# Minibinder variants against a bacterial tRNA methyltransferase

The target was a putative bacterial tRNA (cytidine(34)-2'-O)-methyltransferase.

Target sequence: MLHVVLFQPEIAPNTGNIGRMCAVTRTRLHLIHPLGFVINDRNLRRAGMDYWRHLEVREHRDWAAFRASPDAPRRLWLFTTRGERVFWDAVFADGDGLVFGCESAGAPDWLHAELAGSRLTLPQPHPEVRSLNLSTAAGVACYEALRQLRGPASAPLA

Starting binder: DPELDEYYAEILAAAARSPEEGLLAVAAVISAGPQFDSFVRRFAIDRFGVSEEELDEARDRYEDAKWERQERLAAELDDRSDDY

Backbone model:
Amino acid sequence: MLHVVLFQPEIAPNTGNIGRMCAVTRTRLHLIHPLGFVINDRNLRRAGMDYWRHLEVREHRDWAAFRASPDAPRRLWLFTTRGERVFWDAVFADGDGLVFGCESAGAPDWLHAELAGSRLTLPQPHPEVRSLNLSTAAGVACYEALRQLRGPASAPLA
Amino acid sequence: DPELDEYYAEILAAAARSPEEGLLAVAAVISAGPQFDSFVRRFAIDRFGVSEEELDEARDRYEDAKWERQERLAAELDDRSDDY
Repeated sequence: MLHVVLFQPEIAPNTGNIGRMCAVTRTRLHLIHPLGFVINDRNLRRAGMDYWRHLEVREHRDWAAFRASPDAPRRLWLFTTRGERVFWDAVFADGDGLVFGCESAGAPDWLHAELAGSRLTLPQPHPEVRSLNLSTAAGVACYEALRQLRGPASAPLA
Repeated sequence: DPELDEYYAEILAAAARSPEEGLLAVAAVISAGPQFDSFVRRFAIDRFGVSEEELDEARDRYEDAKWERQERLAAELDDRSDDY
């Protein structure tokens, strides 16, 4: 089982899209508070997150609570434009956690320091177009990890 | 509960700045999850003299304000992430 970890996500539709992907791929989603929105019935409907109540989700008061949780992944990869390595060059394993920062600022300096040596980037070759949407980055990262876990001899996902 | 004690300290600090900030700090904890809801509601009723109805109204205001902020931020970012 892979884990997707959102550090203080701010935009409900992005989290909703990632949550749907996690539901489809049987990936555990971790939300590190504070969030930029509240998870309630009204907001779930607004964001199109009607399946949310049946999703394998863990909410954590802060990063320390997440790291102390028995549900936390053992290995963490921070996805950031400042990653030392292109993400498809990493070797993913079952139980890995894929960590993403918030939309407005990414991960704080202390989190970059904690995950130094385990930072991955998605290439963005266009010189003038800004960075990706968070849910796009999470989707690409998650499916590359899934591709590796199934291997060249594994059955297709579909 | 150490986590609950931290919430009480945050609420008291906010209330020292103003009654409204104290009430919003309570609402933030209520909105964060059900684990501490009843304890924090009891604390606010006993310490600040507020009603359950006032707490529900504060929770609703807090949640609506957060939703409006995230909508404004989404428009400002134009669906992009700063770090992706």

All structures and binding outcomes here were computed predictions, and none was measured experimentally.

## The binder's far end and the loop after helix 2

Step 1 changed R to P at position 80, where the binder's helix 4 lay against target R130. The variant underperformed the start by a wide margin in silico. It had no reliable predicted pose. Proline lacks the backbone NH that a helix needs for hydrogen bonding, so it may have distorted this end of helix 4.

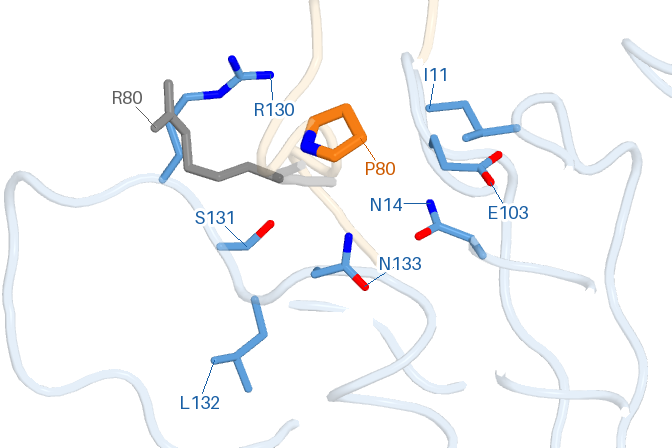
R to P at position 80 near target E103, R130 and N133, with the old side chain gray, the new one orange and target residues blue. Dashes in these pictures mark polar contacts in a single prediction; the text follows the consensus of the predictions, so the two can differ.

Step 2 changed G to W at position 33, a binder loop residue with no lasting target contact. In silico, this far outperformed the start and became the running best. The tryptophan lay against target H33, E59, H60 and R61. Its broad ring probably covered a surface that glycine had left open.

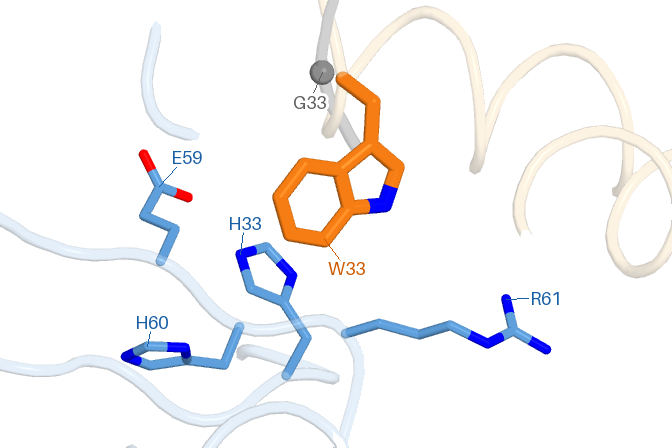
G to W at position 33, with target H33, E59, H60 and R61.

Step 3 changed D to N at position 83 in the binder's tail. The aspartate had hydrogen-bonded to target T80 and T81 and touched G106. The variant came out level with the running best and was not kept. Asparagine rested on target A105 and G106 without those bonds, suggesting that they contributed little overall.

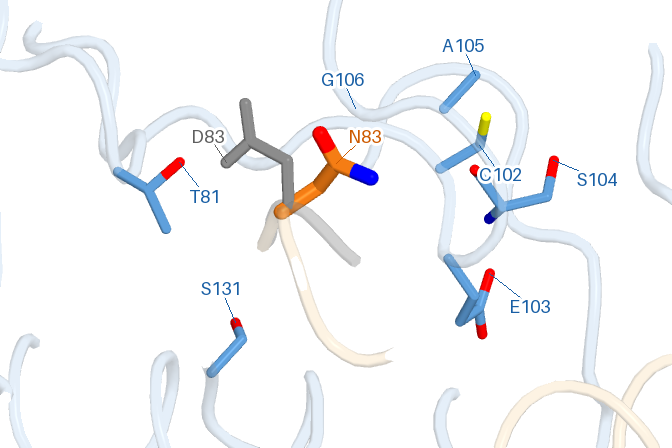
D to N at position 83, with target T81, A105 and G106.

Step 4 combined K to M at position 66 with Y to T at position 84. In helix 4, the lysine had hydrogen-bonded to the backbone of target L35 and touched G36 and F37. The tail tyrosine had nestled against target F79, T80, T81, L122 and A137, with hydrogen bonds to G101, T121 and L122. The pair outperformed the running best in silico, and both edits were carried forward.

In a shifted pose, binder M66 met target G36, F37 and V38. Binder T84 held no steady contact, D83 lost hydrogen bonds, and W67 left target F37. Methionine may have suited the nonpolar target loop better than lysine, though neither edit was tested alone.

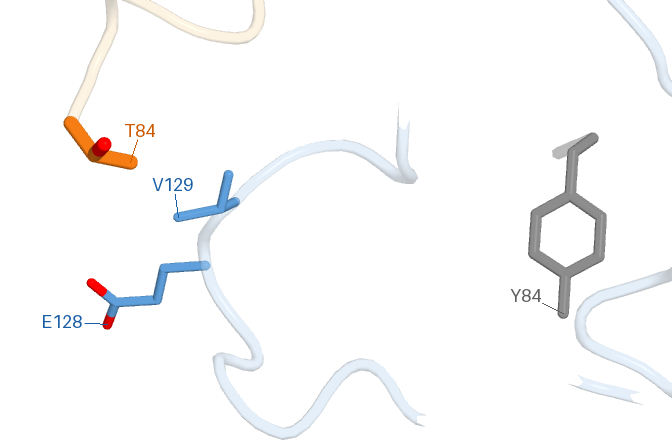
Y to T at position 84, with target E128 and V129 and the old binder laid onto the new pose.

## Around target R61, I11 and E103

Step 5 changed E to T at position 3 in helix 1 and L to K at position 77 in helix 4. The old residues had touched target R61 and E103, respectively. The result heavily underperformed the running best in silico. Both contacts persisted, and the lysine added a hydrogen bond to the backbone of target E103, but the pose moved and binder M66 lost target F37. That rearrangement may have outweighed the new bond.

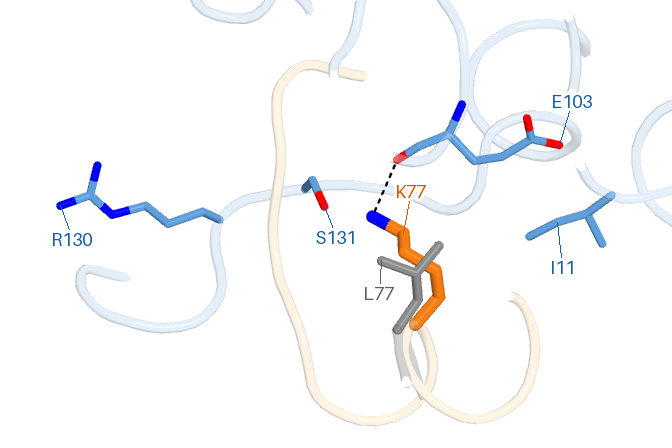
L to K at position 77, with target I11, E103 and R130.

Step 6 paired W to N at position 33 with A to I at position 74. The tryptophan had covered the patch around target H60, and the helix 4 alanine had touched target I11. In silico, the pair underperformed sharply. Isoleucine still reached I11, but asparagine made no stable contact, and in the altered pose binder W67 left target A12 and N43. Losing the ring at position 33 was a likely cause, given step 2, although isoleucine may have contributed.

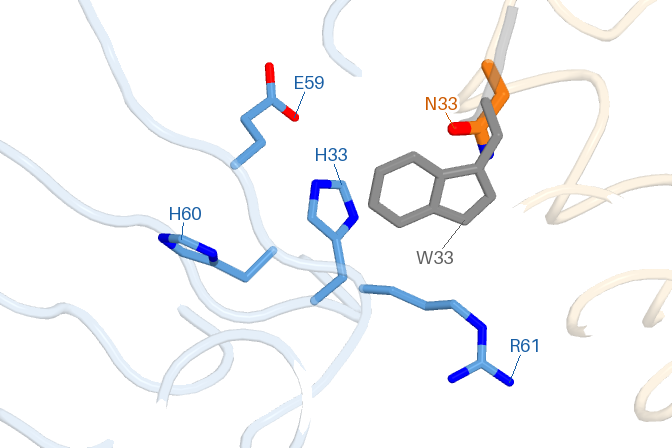
W to N at position 33, with target H33, E59, H60 and R61.

Step 7 changed Y to L at position 7, where helix 1 leaned on target R61. This edit underperformed the running best in silico. Leucine also touched R61, so the contacts alone did not explain the drop. A flat aromatic ring may pair better with arginine's charged group.

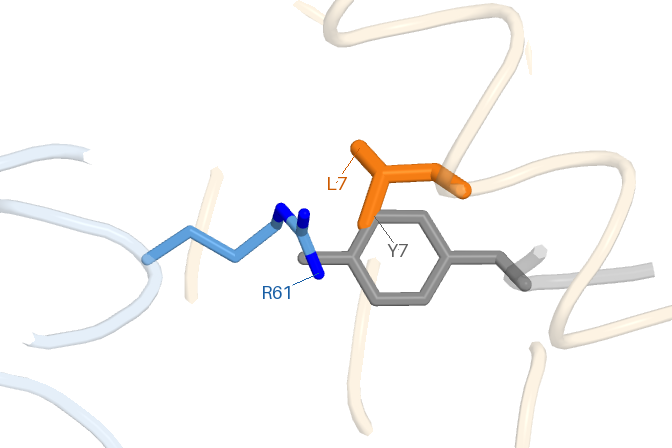
Y to L at position 7, beside target R61.

Step 8 changed E to Y at position 6 and L to Q at position 77. The glutamate had formed a salt bridge from helix 1 to target R61, and the leucine had touched target E103. The variant roughly matched the running best in silico and was set aside. Tyrosine lay against R61 and glutamine hydrogen-bonded to target N133, while binder E3 and L73 lost target R61 and S104, respectively. Gains and losses may have cancelled.

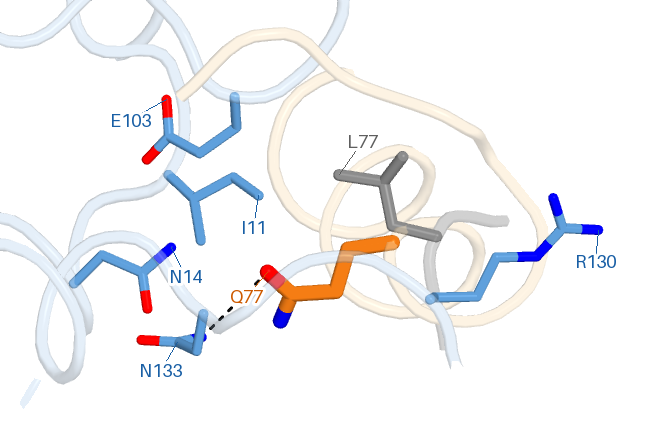
L to Q at position 77, with target E103 and N133.

Step 9 changed L to Y at position 73, a helix 4 residue seated against target E10, I11 and S104. The edit underperformed by a large margin in silico. The binder could not be placed with confidence, perhaps because the longer, rigid ring did not fit the leucine's space.

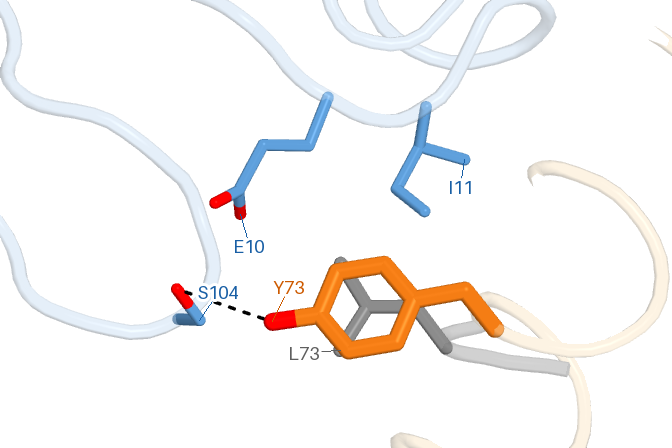
L to Y at position 73, with target E10, I11 and S104.

Step 10 changed A to V at position 32 and W to L at position 33. The helix 2 alanine had only grazed target H33 and E59, part of the patch under the tryptophan. Together the edits greatly underperformed in silico. The pose shifted, valine just brushed target H33, and leucine found no steady partner. Hydrophobicity alone seemed insufficient at position 33, though the valine's effect could not be separated.

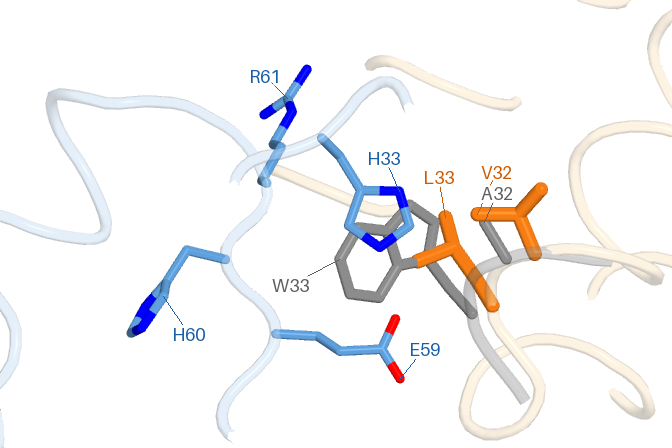
W to L at position 33 and A to V at position 32, with target H33, E59, H60 and R61.

## Around target A12, F37 and V38

Step 11 changed E to M at position 63 and Q to H at position 70, both in helix 4. The glutamate had touched target V38 and hydrogen-bonded to N40, and the glutamine had bonded to the backbone of target A12. In silico, the running best far outperformed this variant. Methionine kept V38 but lost the N40 bond, while histidine kept the A12 bond and pressed against target I11, A12 and F37. Binder W67 and L73 lost target A12 and S104, respectively. The missing bond or crowding by histidine could have been responsible.

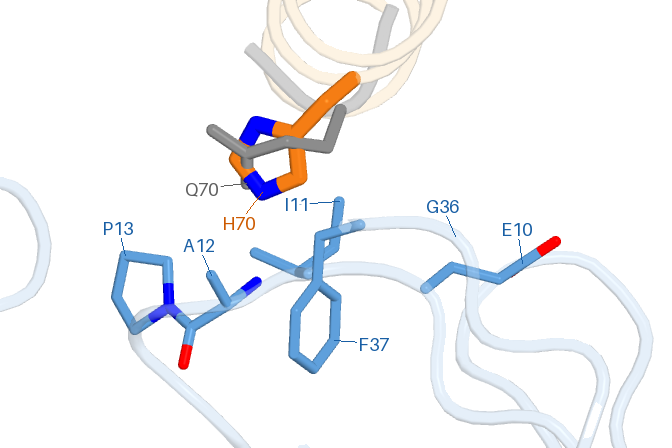
Q to H at position 70, with target I11, A12 and F37.

Step 12 joined Y to Q at position 7 with L to F at position 73. The tyrosine had touched target R61, and the leucine target E10, I11 and S104. The variant underperformed severely in silico. No dependable pose emerged. Steps 7 and 9 suggested that removing the ring at position 7 and adding one at 73 could each have hurt.

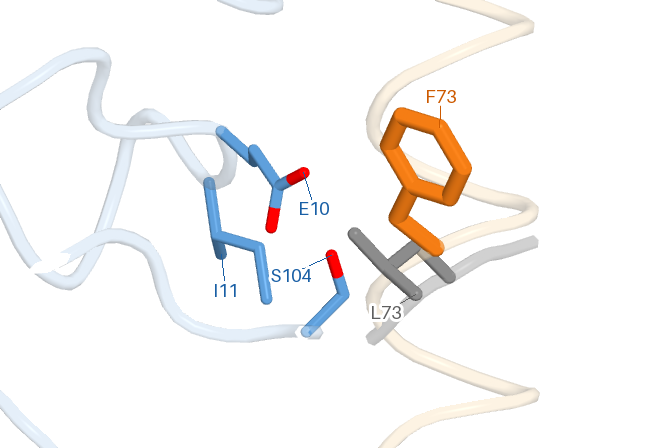
L to F at position 73, with target E10, I11 and S104.

Step 13 changed Q to I at position 70, replacing only the glutamine bonded to the backbone of target A12. This strongly underperformed the running best in silico. Isoleucine touched target I11 and F37 but could not make the hydrogen bond, and the salt bridge to target R42 passed from binder D64 to E63. The site probably favored a slender polar side chain over added nonpolar contact.

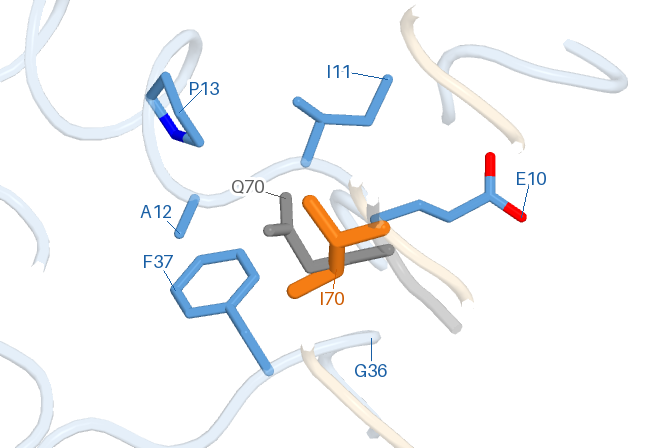
Q to I at position 70, with target I11, A12 and F37.

Step 14 changed W to K at position 67, Q to F at position 70 and A to S at position 74. The tryptophan had rested on target A12, N43 and R46, the glutamine had bonded to A12, and the alanine had touched I11. In silico, the combination underperformed by a wide margin. With no trustworthy pose, the cause was unclear, although phenylalanine, like isoleucine, could not supply the glutamine's bond.

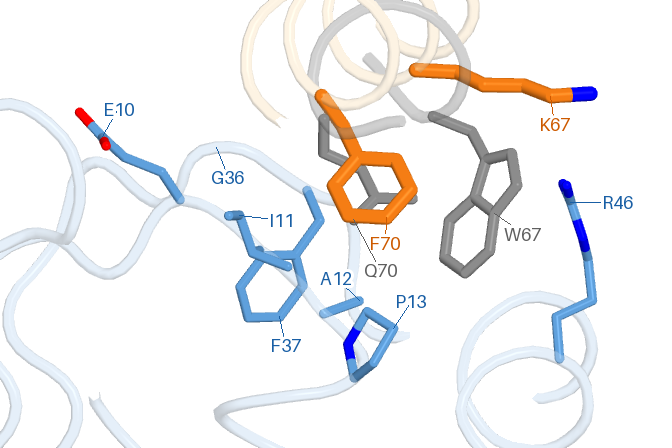
Q to F at position 70 and W to K at position 67, with target A12, F37 and R46.

Step 15 changed W to D at position 33, M to Q at position 66 and W to Y at position 67. On the target, these had covered the H60 patch, G36 to V38, and A12, N43 and R46, respectively. The variant heavily underperformed in silico. Its placement was uncertain, plausibly because so much nonpolar surface went at once. Aspartate may also have been repelled by target E59.

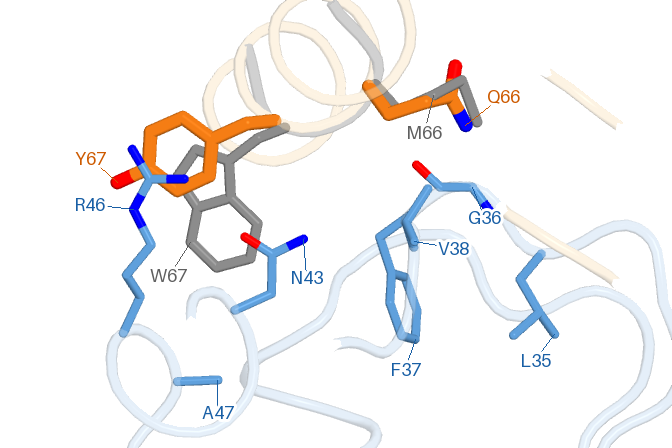
W to Y at position 67 and M to Q at position 66, with target F37, V38, N43 and R46 and the variant laid onto the earlier design's pose.

Step 16 changed W to E at position 33, Q to N at position 70 and L to W at position 77. The old residues had met the target's H60 patch, A12 backbone and E103, respectively. The running best outperformed it by far in silico. No pose was convincing. The lost ring at position 33 and asparagine's shorter reach were possible reasons, but no edit was isolated.

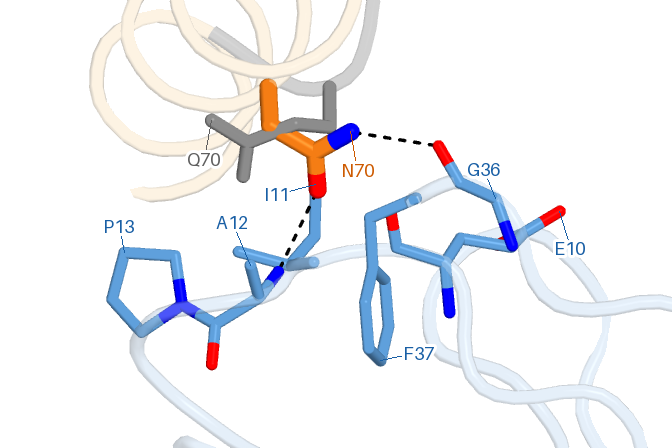
Q to N at position 70, with target I11, A12 and F37.

Step 17 changed A to H at position 32, A to G at position 74 and S to G at position 81. Binder A32 had skimmed target H33 and E59, A74 had touched target I11, and S81 in the tail had no regular contact. This variant outperformed the running best in silico and replaced it. Histidine settled against target H33 and V38, while binder G74 only grazed target I11 and G81 brushed target R130 and S131. The histidine's packing may have helped, but the glycines could have shared the credit.

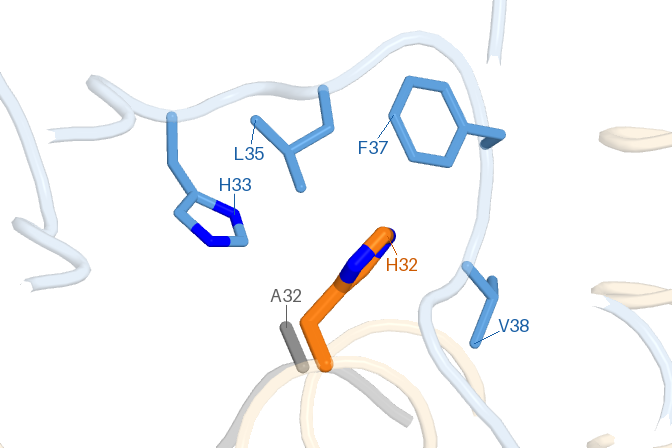
A to H at position 32, with target H33 and V38.

## The whole interface

The step 17 design was the best overall and far outperformed the start in silico, with a confidently predicted interface. It carried the edited residues H32, W33, M66, G74, G81 and T84.

Final binder: DPELDEYYAEILAAAARSPEEGLLAVAAVISHWPQFDSFVRRFAIDRFGVSEEELDEARDRYEDAMWERQERLGAELDDRGDDT

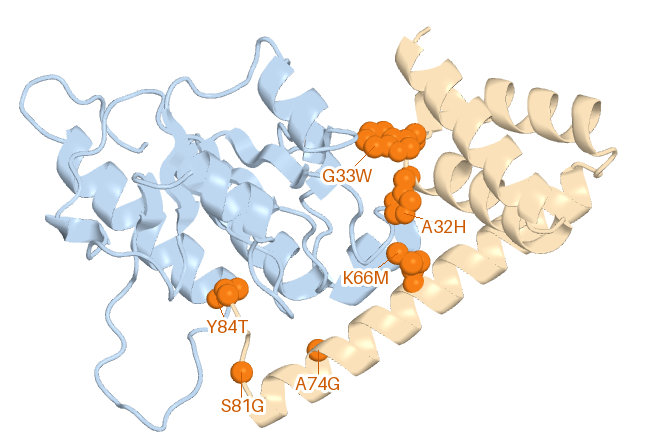
The final complex, with the target pale blue, the binder pale orange and side chains that differ from the start as orange spheres.

The predictions favored a large aromatic side chain at binder position 33, where tryptophan covered target H33, E59, H60 and R61. This was the only gain traced to a single edit. Nearby, binder E3, E6, Y7 and E10 surrounded target R61, with tyrosine preferred to leucine at position 7.

Along helix 4, the predictions favored glutamine at 70 for the target A12 backbone and leucine at 73 against target E10, I11 and S104. Support for binder H32 and M66 around target V38, E63 at target N40, and W67 against target A12, N43 and R46 came only from combined edits. The tail contacts of positions 83 and 84 appeared dispensable.

The predictions argued against proline at 80, aromatic rings at 73, nonpolar replacements at 70 and smaller side chains at 33. Added contacts were no guarantee of better predicted binding, especially when they displaced existing ones.